# Nanobody design against an Activator of Hsp90 ATPase homologue 1/2-like protein

The target is an Activator of Hsp90 ATPase homologue 1/2-like C-terminal domain-containing protein from Hyphomicrobiales.

Target sequence: MTRTLNAPRALVWKAWTEPEHIVRWWGPRNYTTKIIKQDVRVGGEWRYQQETPEGDAYVFIGKFLEVVEPEKLVNTFGVEGMFEDKTLVETHTFEERDGKTFYRSISRFDTIEERDGMVASGMEGGARESMDKLEELLADLQQA

Starting nanobody, numbered sequentially along the chain: EVQLVESGGGLVQAGGSLRLSCVASGINADVKHMAWYRQPPGNERDWVATIFNDGKFYADSVKGRFTVSRDNAKNTLYLQMNSLEPEDTATYYCWDIKKIIWGQGTLVTVSS

Here is the predicted structure of the unmutated complex.
């Protein structure tokens, strides 16, 4: 996935790493995100709880594999109770161009079957909505 | 108030097949986001398989031999187990990921 974000890379990095920002953009609209852990360092854990309007909850978990501020994050991604012995690996890159940030993400799975299963789960469908919310947050943060 | 009841366990020869069922009952019960776990005798519980909407996921030890599926009209989750090995001997549990509830388990014994 790629997206040009209308913000300096330093601000985009803060939005990705600081809990007070993450709660505002991470997840589909109408869902509530709570940050349980956000330890942004190699080997650090991240753990977010997302609650649906119906009151159900999912816990998203992972570890940071690479942290190269402000240009690259690599993390694992999982859901508690879903595939605890397996994780996908997400690579996020941020490149500053003309005062804006070119964002790219790549997801890597162990097998084609796991990629196809993740697509069929519908779980990645929320990523577009989250990115839309991120653009709104970045615009809001720059109105000072 | 949601209850999960597993069935279909039993004694089977190595190389054989079994199909486990897990019936969800109660107000608002469904089987959309479910997992199978197993606990071998004297060991910790291990993840086996997950169904999340149309997505299906398997532990490496069962990949190609086990298939998870469901029948939404019957609120029933299935685990088809083929090419069974003695190492598959365990009590098998179903688990509702979002409601954090377990079934009572069904014992599978695979003899050599």
């Amino acid at each position: 996935m790629t997206r040009t974000l209308n913000a300096p890379r330093a601000l985009v990095w803060k939005a990705w790493t600081e809990p007070e920002h993450i709660v505002r953009w991470w997840g589909p609209r109408n869902y509530t995100t709570k940050i349980i852990k956000q330890d942004v360092r190699v080997g650090g854990e991240w753990r977010y709880q997302q609650e649906t309007p119906e009151g159900d909850a999912y816990v998203f978990i992972g570890k940071f594999l690479e942290v190269v501020e402000p240009e690259k994050l690599v993390n694992t991604f999982g859901v508690e109770g879903m595939f605890e012995d397996k994780t996908l690996v997400e690579t996020h890159t941020f490149e500053e161009r003309d005062g804006k940030t070119f964002y790219r993400s790549i997801s890597r799975f162990d097998t084609i079957e796991e990629r196809d299963g993740m697509v069929a789960s519908g779980m990645e469908g929320g990523a577009r909505e989250s990115m839309d919310k991120l653009e709104e947050l970045l615009a809001d943060l720059q109105q000072a | 108030e949601v209850q999960l009841v597993e069935s279909g366990g039993g004694l089977v020869q190595a190389g054989g097949s079994l199909r486990l069922s897990c019936v969800a009952s109660g107000i608002n019960a469904d089987v959309k986001h479910m997992a199978w776990y197993r606990q071998p005798p004297g060991n910790e519980r291990d993840w086996v398989a997950t169904i999340f909407n149309d997505g299906k996921f398997y532990a490496d030890s069962v990949k190609g031999r086990f298939t998870v599926s469901r029948d939404n009209a019957k609120n029933t989750l299935y685990l088809q187990m083929n090419s069974l090995e003695p190492e598959d001997t365990a009590t098998y549990y179903c688990w509702d990921i979002k409601k954090i509830i377990w079934g009572q388990g069904t014992l599978v014994t695979v003899s050599s």

All structures and binding effects here are computed predictions, not measurements.

## N53->Y, G55->M and Y58->R

In the binder's CDR2, N53 hydrogen-bonds to the backbone of target S121, G55 skims target G117, A120 and S121, and Y58 grazes target K86. With these replacements, the starting design is predicted to remain the better binder. The mutant cannot be placed reliably, perhaps because larger side chains crowd the target helix.

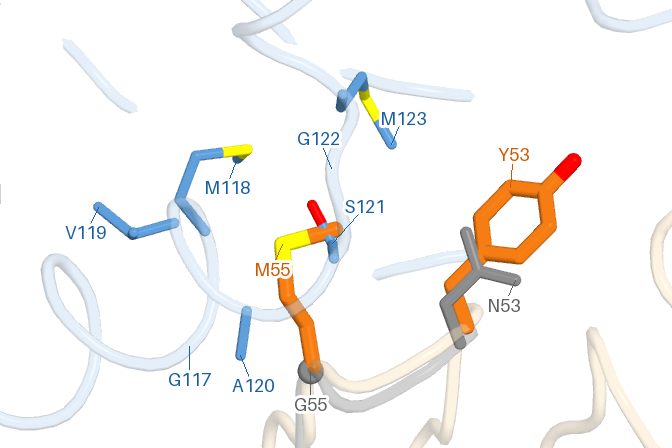
G55->M and N53->Y are overlaid on the earlier pose near target G117 to M123, with old side chains gray, new ones orange and target residues blue. In every panel, a dashed line is a polar contact in that particular model; the discussion ignores those that don't recur across predictions.

## W95->H

W95, in CDR3, rests against target G81. In the W95->H variant, the predicted interaction with the target is strengthened, making it the running best.

H95 only brushes target E80, but the pose shifts. Binder W47 and T50 reach target G81, and binder D60 gains a backbone hydrogen bond to target D85. Binder H33 and F52 lose target Y58, and T50 loses its packing against target M82. The smaller ring may let the target loop settle differently against the nanobody.

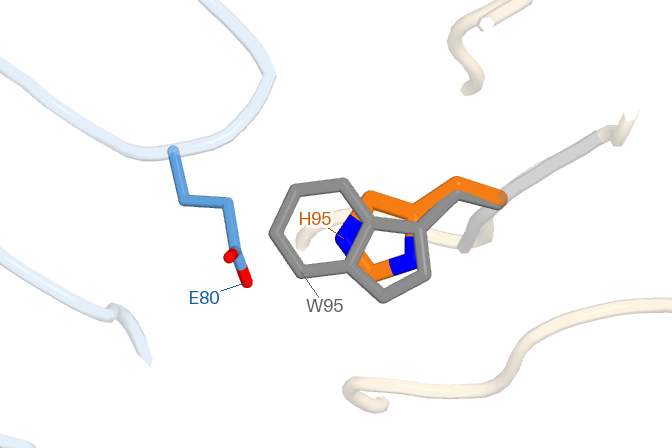
W95->H is shown beside target E80, with the old binder overlaid on the new pose.

## T50->S, F57->I and I97->S

In CDR2, T50 hydrogen-bonds to the backbone of target G81 and F57 leans on target F83, while CDR3's I97 covers G81. These replacements appear to impair predicted binding severely, leaving no dependable pose. Each removes nonpolar surface facing the same target loop, a plausible shared cause.

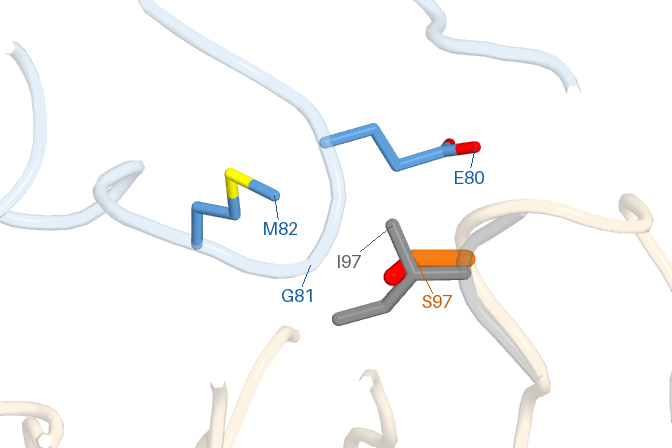
I97->S is shown with target E80, G81 and M82.

## H33->K, H95->W and I100->A

H33, in CDR1, has no lasting contact, H95 brushes target E80, and CDR3's I100 lies against target Q49, A57 and V59. The replacements render the binder less potent in the prediction, and its placement is uncertain. Restoring tryptophan undoes the earlier gain, which may be enough to explain this, though alanine also offers the target strands less surface.

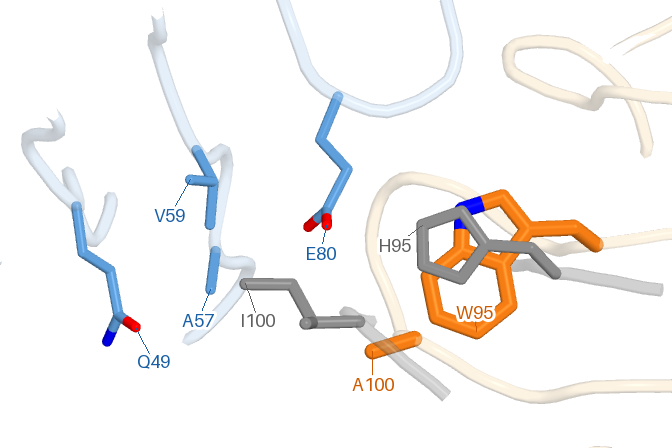
I100->A and H95->W are shown with target Q49, A57, V59 and E80.

## A35->G, K98->L and I100->Y

CDR1's A35 lightly touches target G81, and I100 meets target Q49, A57 and V59. CDR3's K98 lies along target D56 and Y58, forming a salt bridge with D56, a hydrogen bond with Y58 and a backbone hydrogen bond with target A57.

If these replacements go ahead, the running best is expected to be by far the better binder. No clear pose emerges. Leucine cannot make lysine's polar side-chain contacts, but the other changes could also contribute.

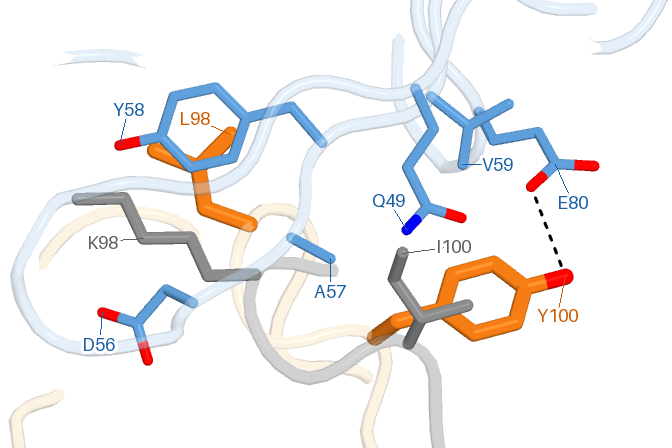
I100->Y and K98->L are shown with target Q49, D56 to V59 and E80.

## I97->N

Binder I97 sits against target G81. In the I97->N variant, the modelled interaction is weakened and the pose becomes unreliable. Glycine leaves the target's backbone exposed, and a branched, nonpolar side chain probably covers it better than an amide that needs hydrogen-bond partners.

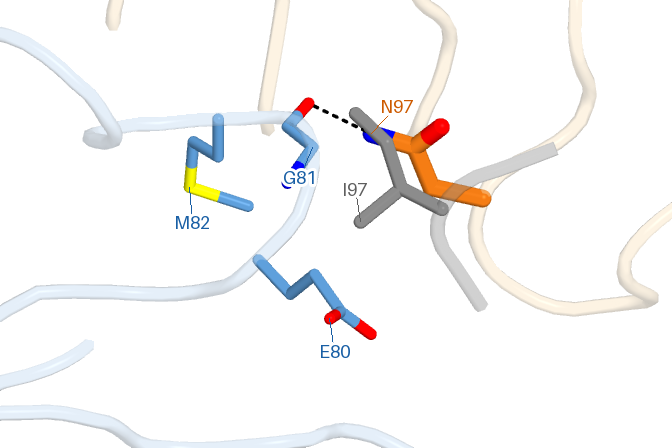
I97->N is shown with target E80, G81 and M82.

## A59->N, I97->Q and K98->L

CDR2's A59 grazes target D85, I97 covers target G81, and K98 engages target D56, A57 and Y58. The replacements appear to impair predicted binding greatly, with no trustworthy pose. Another amide at 97 and the lost charge at 98 are both plausible causes.

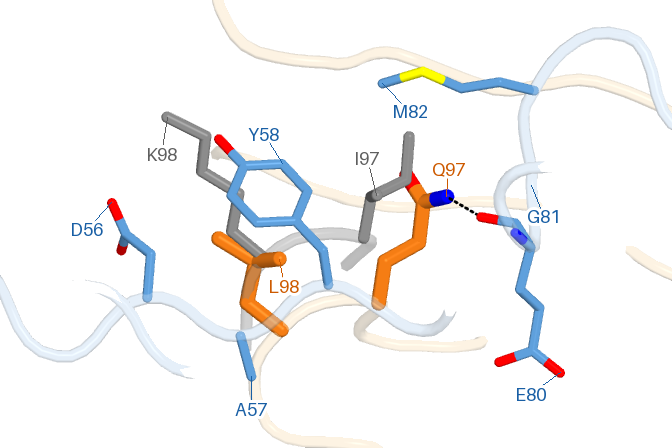
K98->L and I97->Q are shown with target D56 to Y58 and E80 to M82.

## K98->Y

Binder K98 runs along the target strand from D56 to Y58, pairing its charge with D56. K98->Y renders the binder much less potent in the prediction, and the complex is poorly defined. The site seems to suit a slender, flexible, positive side chain, a description that neither tyrosine nor leucine fits.

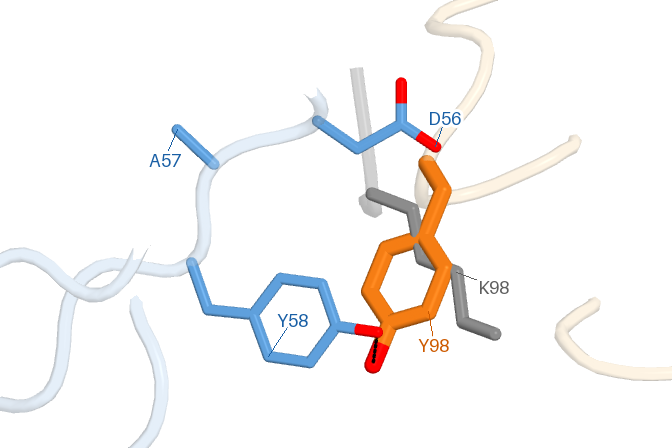
K98->Y is shown with target D56, A57 and Y58.

## T50->V, F52->I and I97->M

Binder T50 and I97 both meet target G81, and CDR2's F52 rests on target M82. With these replacements, the running best is predicted to stay far ahead. The mutant finds no settled position. All the new side chains are nonpolar, so hydrophobicity alone seems insufficient, and the ring at 52 or the branching at 97 may matter.

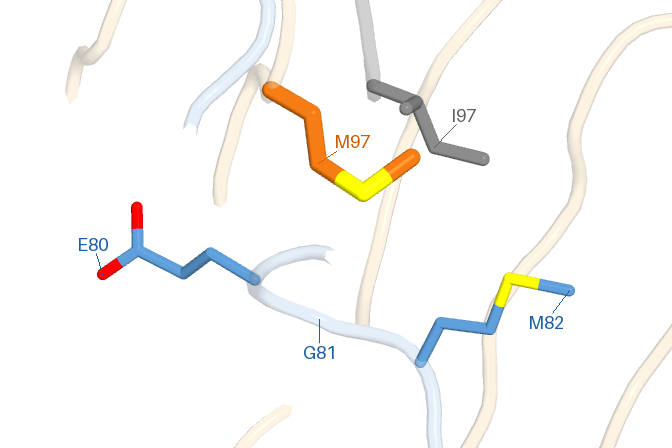
I97->M is shown with target E80, G81 and M82.

## F57->L, A59->R and I97->S

Binder F57, A59 and I97 touch target F83, D85 and G81 respectively, A59 only lightly. In this variant, the computed interaction is weakened and the pose is in doubt. Any attraction between arginine and D85 may be outweighed by lost packing at 57 and 97.

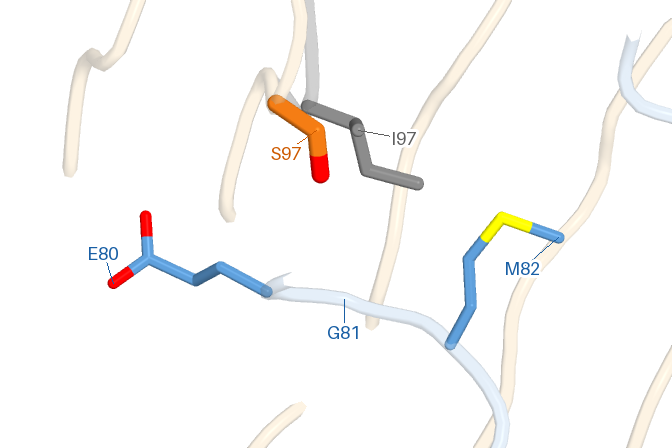
I97->S is shown beside target E80 to M82.

## H33->K, F57->Y and I100->P

Binder H33 lacks a regular partner, F57 leans on target F83, and I100 meets target Q49, A57 and V59. The replacements appear to improve predicted binding, and all carry forward into the running best.

K33 hydrogen-bonds to target Y58, while binder K98 loses its hydrogen bond there. Y57 keeps F83 and reaches target E113, and P100 retains only V59. Binder A35 now presses against target G81, and I97 against Y58. Tyrosine's reach or proline's rigidity could help, but the effects cannot be separated. K33 also occurs in an earlier losing mutant, so it guarantees no gain.

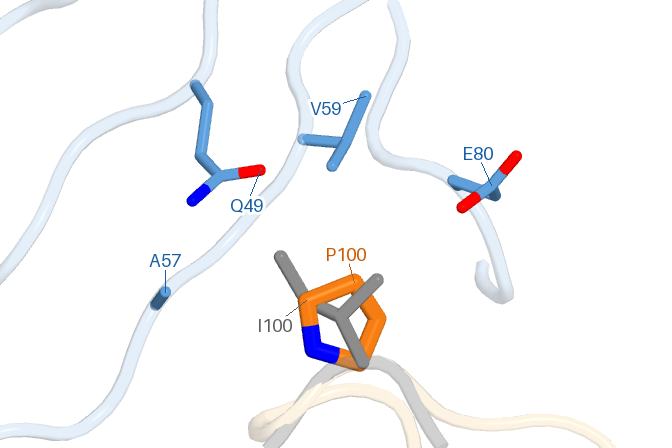
I100->P is shown with target Q49, A57, V59 and E80.

## T50->V, N53->D and G55->N

Binder T50 hydrogen-bonds to the backbone of target G81, while N53 and G55 now have no persistent contacts. The replacements render the binder more potent in the prediction, and this mutant becomes the running best.

V50 gives up the hydrogen bond and just skims target G81 and M82. D53 remains without a partner, and N55 brushes target A120. Binder W47 gains contact with M82, A59 settles against target D85, and K63 is no longer near the like charge of target K86. These indirect changes may explain the gain, as the new side chains' own contacts do not.

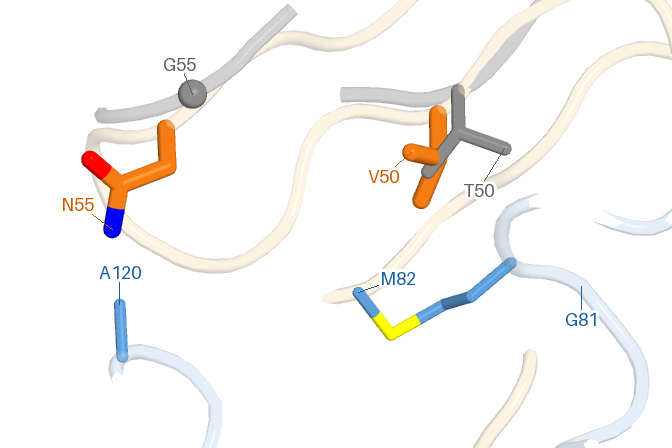
T50->V and G55->N are shown with target G81, M82 and A120.

## Y57->N

Binder Y57 now spans target M82 and F83 in the loop and E113 and G117 in the helix. If Y57->N goes ahead, the running best is expected to be much the better binder.

N57 only grazes E113. Binder W47 loses target F83, A59 loses target D85, and K63 loses a salt bridge to E113. The large ring probably fills the space between loop and helix and steadies the surrounding contacts.

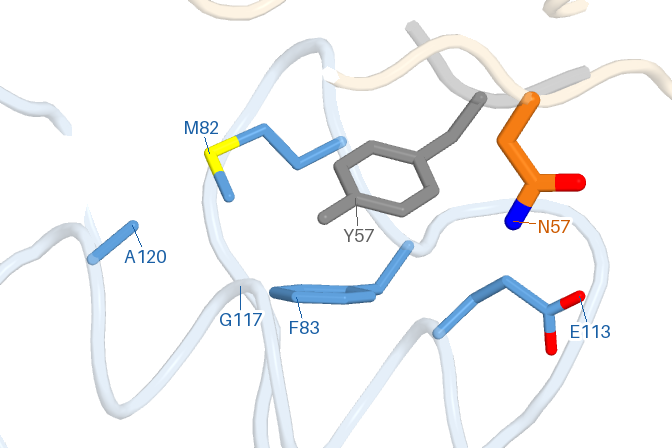
Y57->N is shown with target M82, F83, E113, G117 and A120.

## K33->Y, H95->K and K98->H

Binder K33 lies against target Y58, H95 now hydrogen-bonds to target E80, and K98 follows target D56 to Y58. In this variant, the predicted interaction is greatly weakened, with no credible pose. A positive charge near E80 does not rescue the combination, and another ring at 98 may be part of the problem.

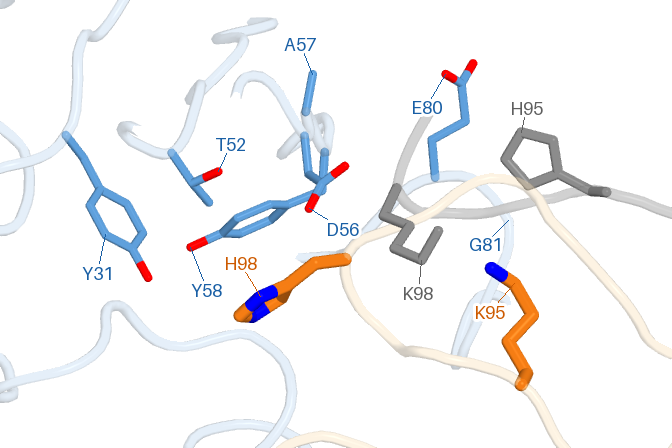
K98->H and H95->K are shown with target residues including D56 to Y58, E80 and G81.

## F52->E, H95->Y and I97->S

Binder F52 nestles among target Y58, M82 and S121, H95 bonds to target E80, and I97 contacts Y58 and G81. The replacements appear to impair predicted binding sharply, and the binder's position is unresolved. Glutamate in a largely nonpolar patch is a likely liability, alongside more bulk at 95 and less at 97.

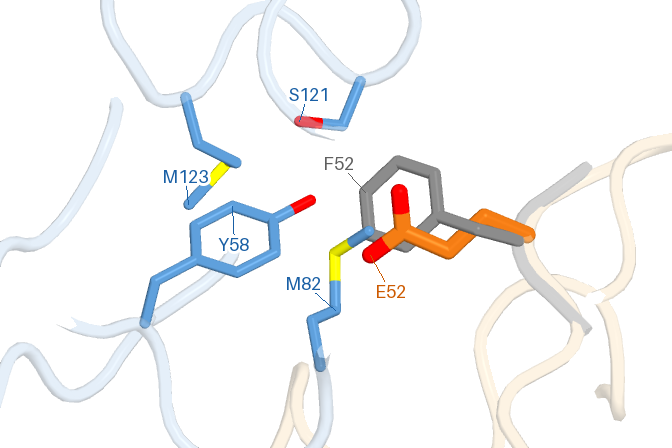
F52->E is overlaid on the earlier pose with target Y58, M82, S121 and M123.

## V50->T, Y57->L and H95->W

Binder V50 skims target G81 and M82, Y57 bridges the target's loop and helix, and H95 bonds to target E80. The replacements render the binder far less potent in the prediction.

T50 hydrogen-bonds to the backbone of G81, W95 to that of E80, and binder K99 gains a salt bridge to target D56. However, L57 holds only target F83, binder W47 loses G81 and M82, and K63 again approaches target K86. The new polar contacts seem not to repay the lost aromatic packing.

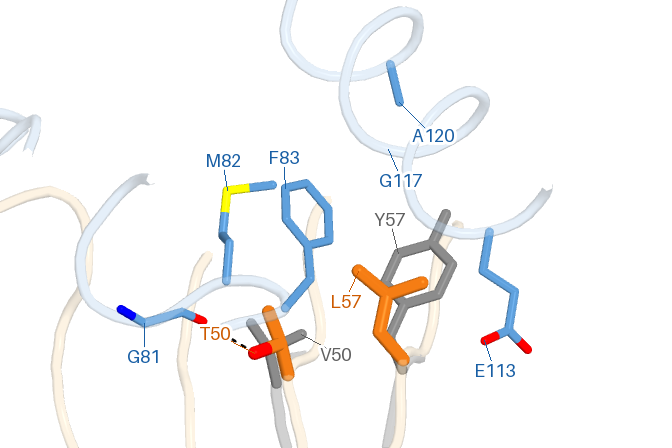
Y57->L and V50->T are shown with target G81 to F83, E113, G117 and A120.

## N28->G, F52->W and H95->W

CDR1's N28 makes no sustained contact, F52 sits among target Y58, M82 and S121, and H95 bonds to target E80. With these replacements, the running best is predicted to remain far superior. The mutant has no convincing pose. Tryptophan may be too large at 52, but its return at 95 confounds that reading.

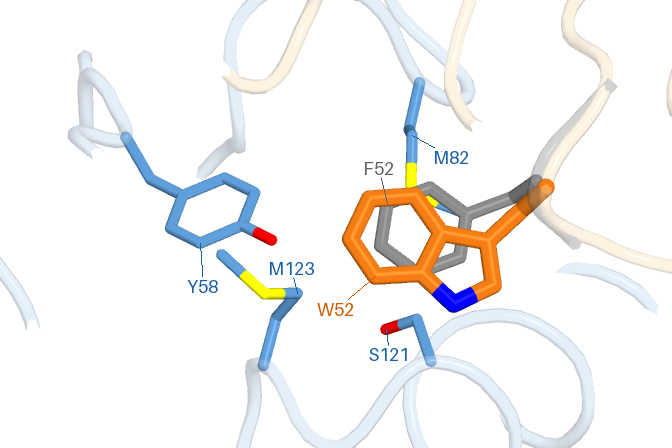
F52->W is overlaid on the earlier pose with target Y58, M82, S121 and M123.

## The final design

The best design overall carries H33->K, T50->V, N53->D, G55->N, F57->Y, W95->H and I100->P. It is predicted to bind far better than the start, and its interface is modelled with confidence.

Final sequence: EVQLVESGGGLVQAGGSLRLSCVASGINADVKKMAWYRQPPGNERDWVAVIFDDNKYYADSVKGRFTVSRDNAKNTLYLQMNSLEPEDTATYYCHDIKKPIWGQGTLVTVSS

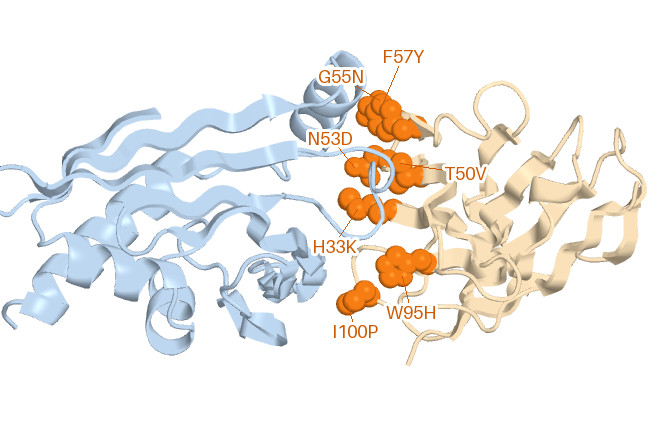
The final complex shows the target in pale blue, the binder in pale orange and side chains that differ from the start as orange spheres.

## What the target wants from a binder

The predictions favor close coverage of the target loop from E80 to K86. Binder framework residues Y37 and W47 lie against it and hydrogen-bond to the backbone of G81. Salt bridges join binder D60 to target K86 and binder K63 to target E113. None of these binder positions is varied here.

Single replacements give the firmest guidance. They favor histidine over tryptophan at binder 95 beside target E80, isoleucine at 97 over G81, lysine at 98 along D56 to Y58, and a large aromatic such as tyrosine at 57 between loop and helix. Phenylalanine at 52, against target Y58 and M82, also looks worth keeping, though it is only changed in combination. K33, V50, D53, N55 and P100 likewise have support only as parts of groups.

The predictions argue against shrinking 57, making 97 polar, giving up the lysine at 98, or trading aromatic packing for extra hydrogen bonds.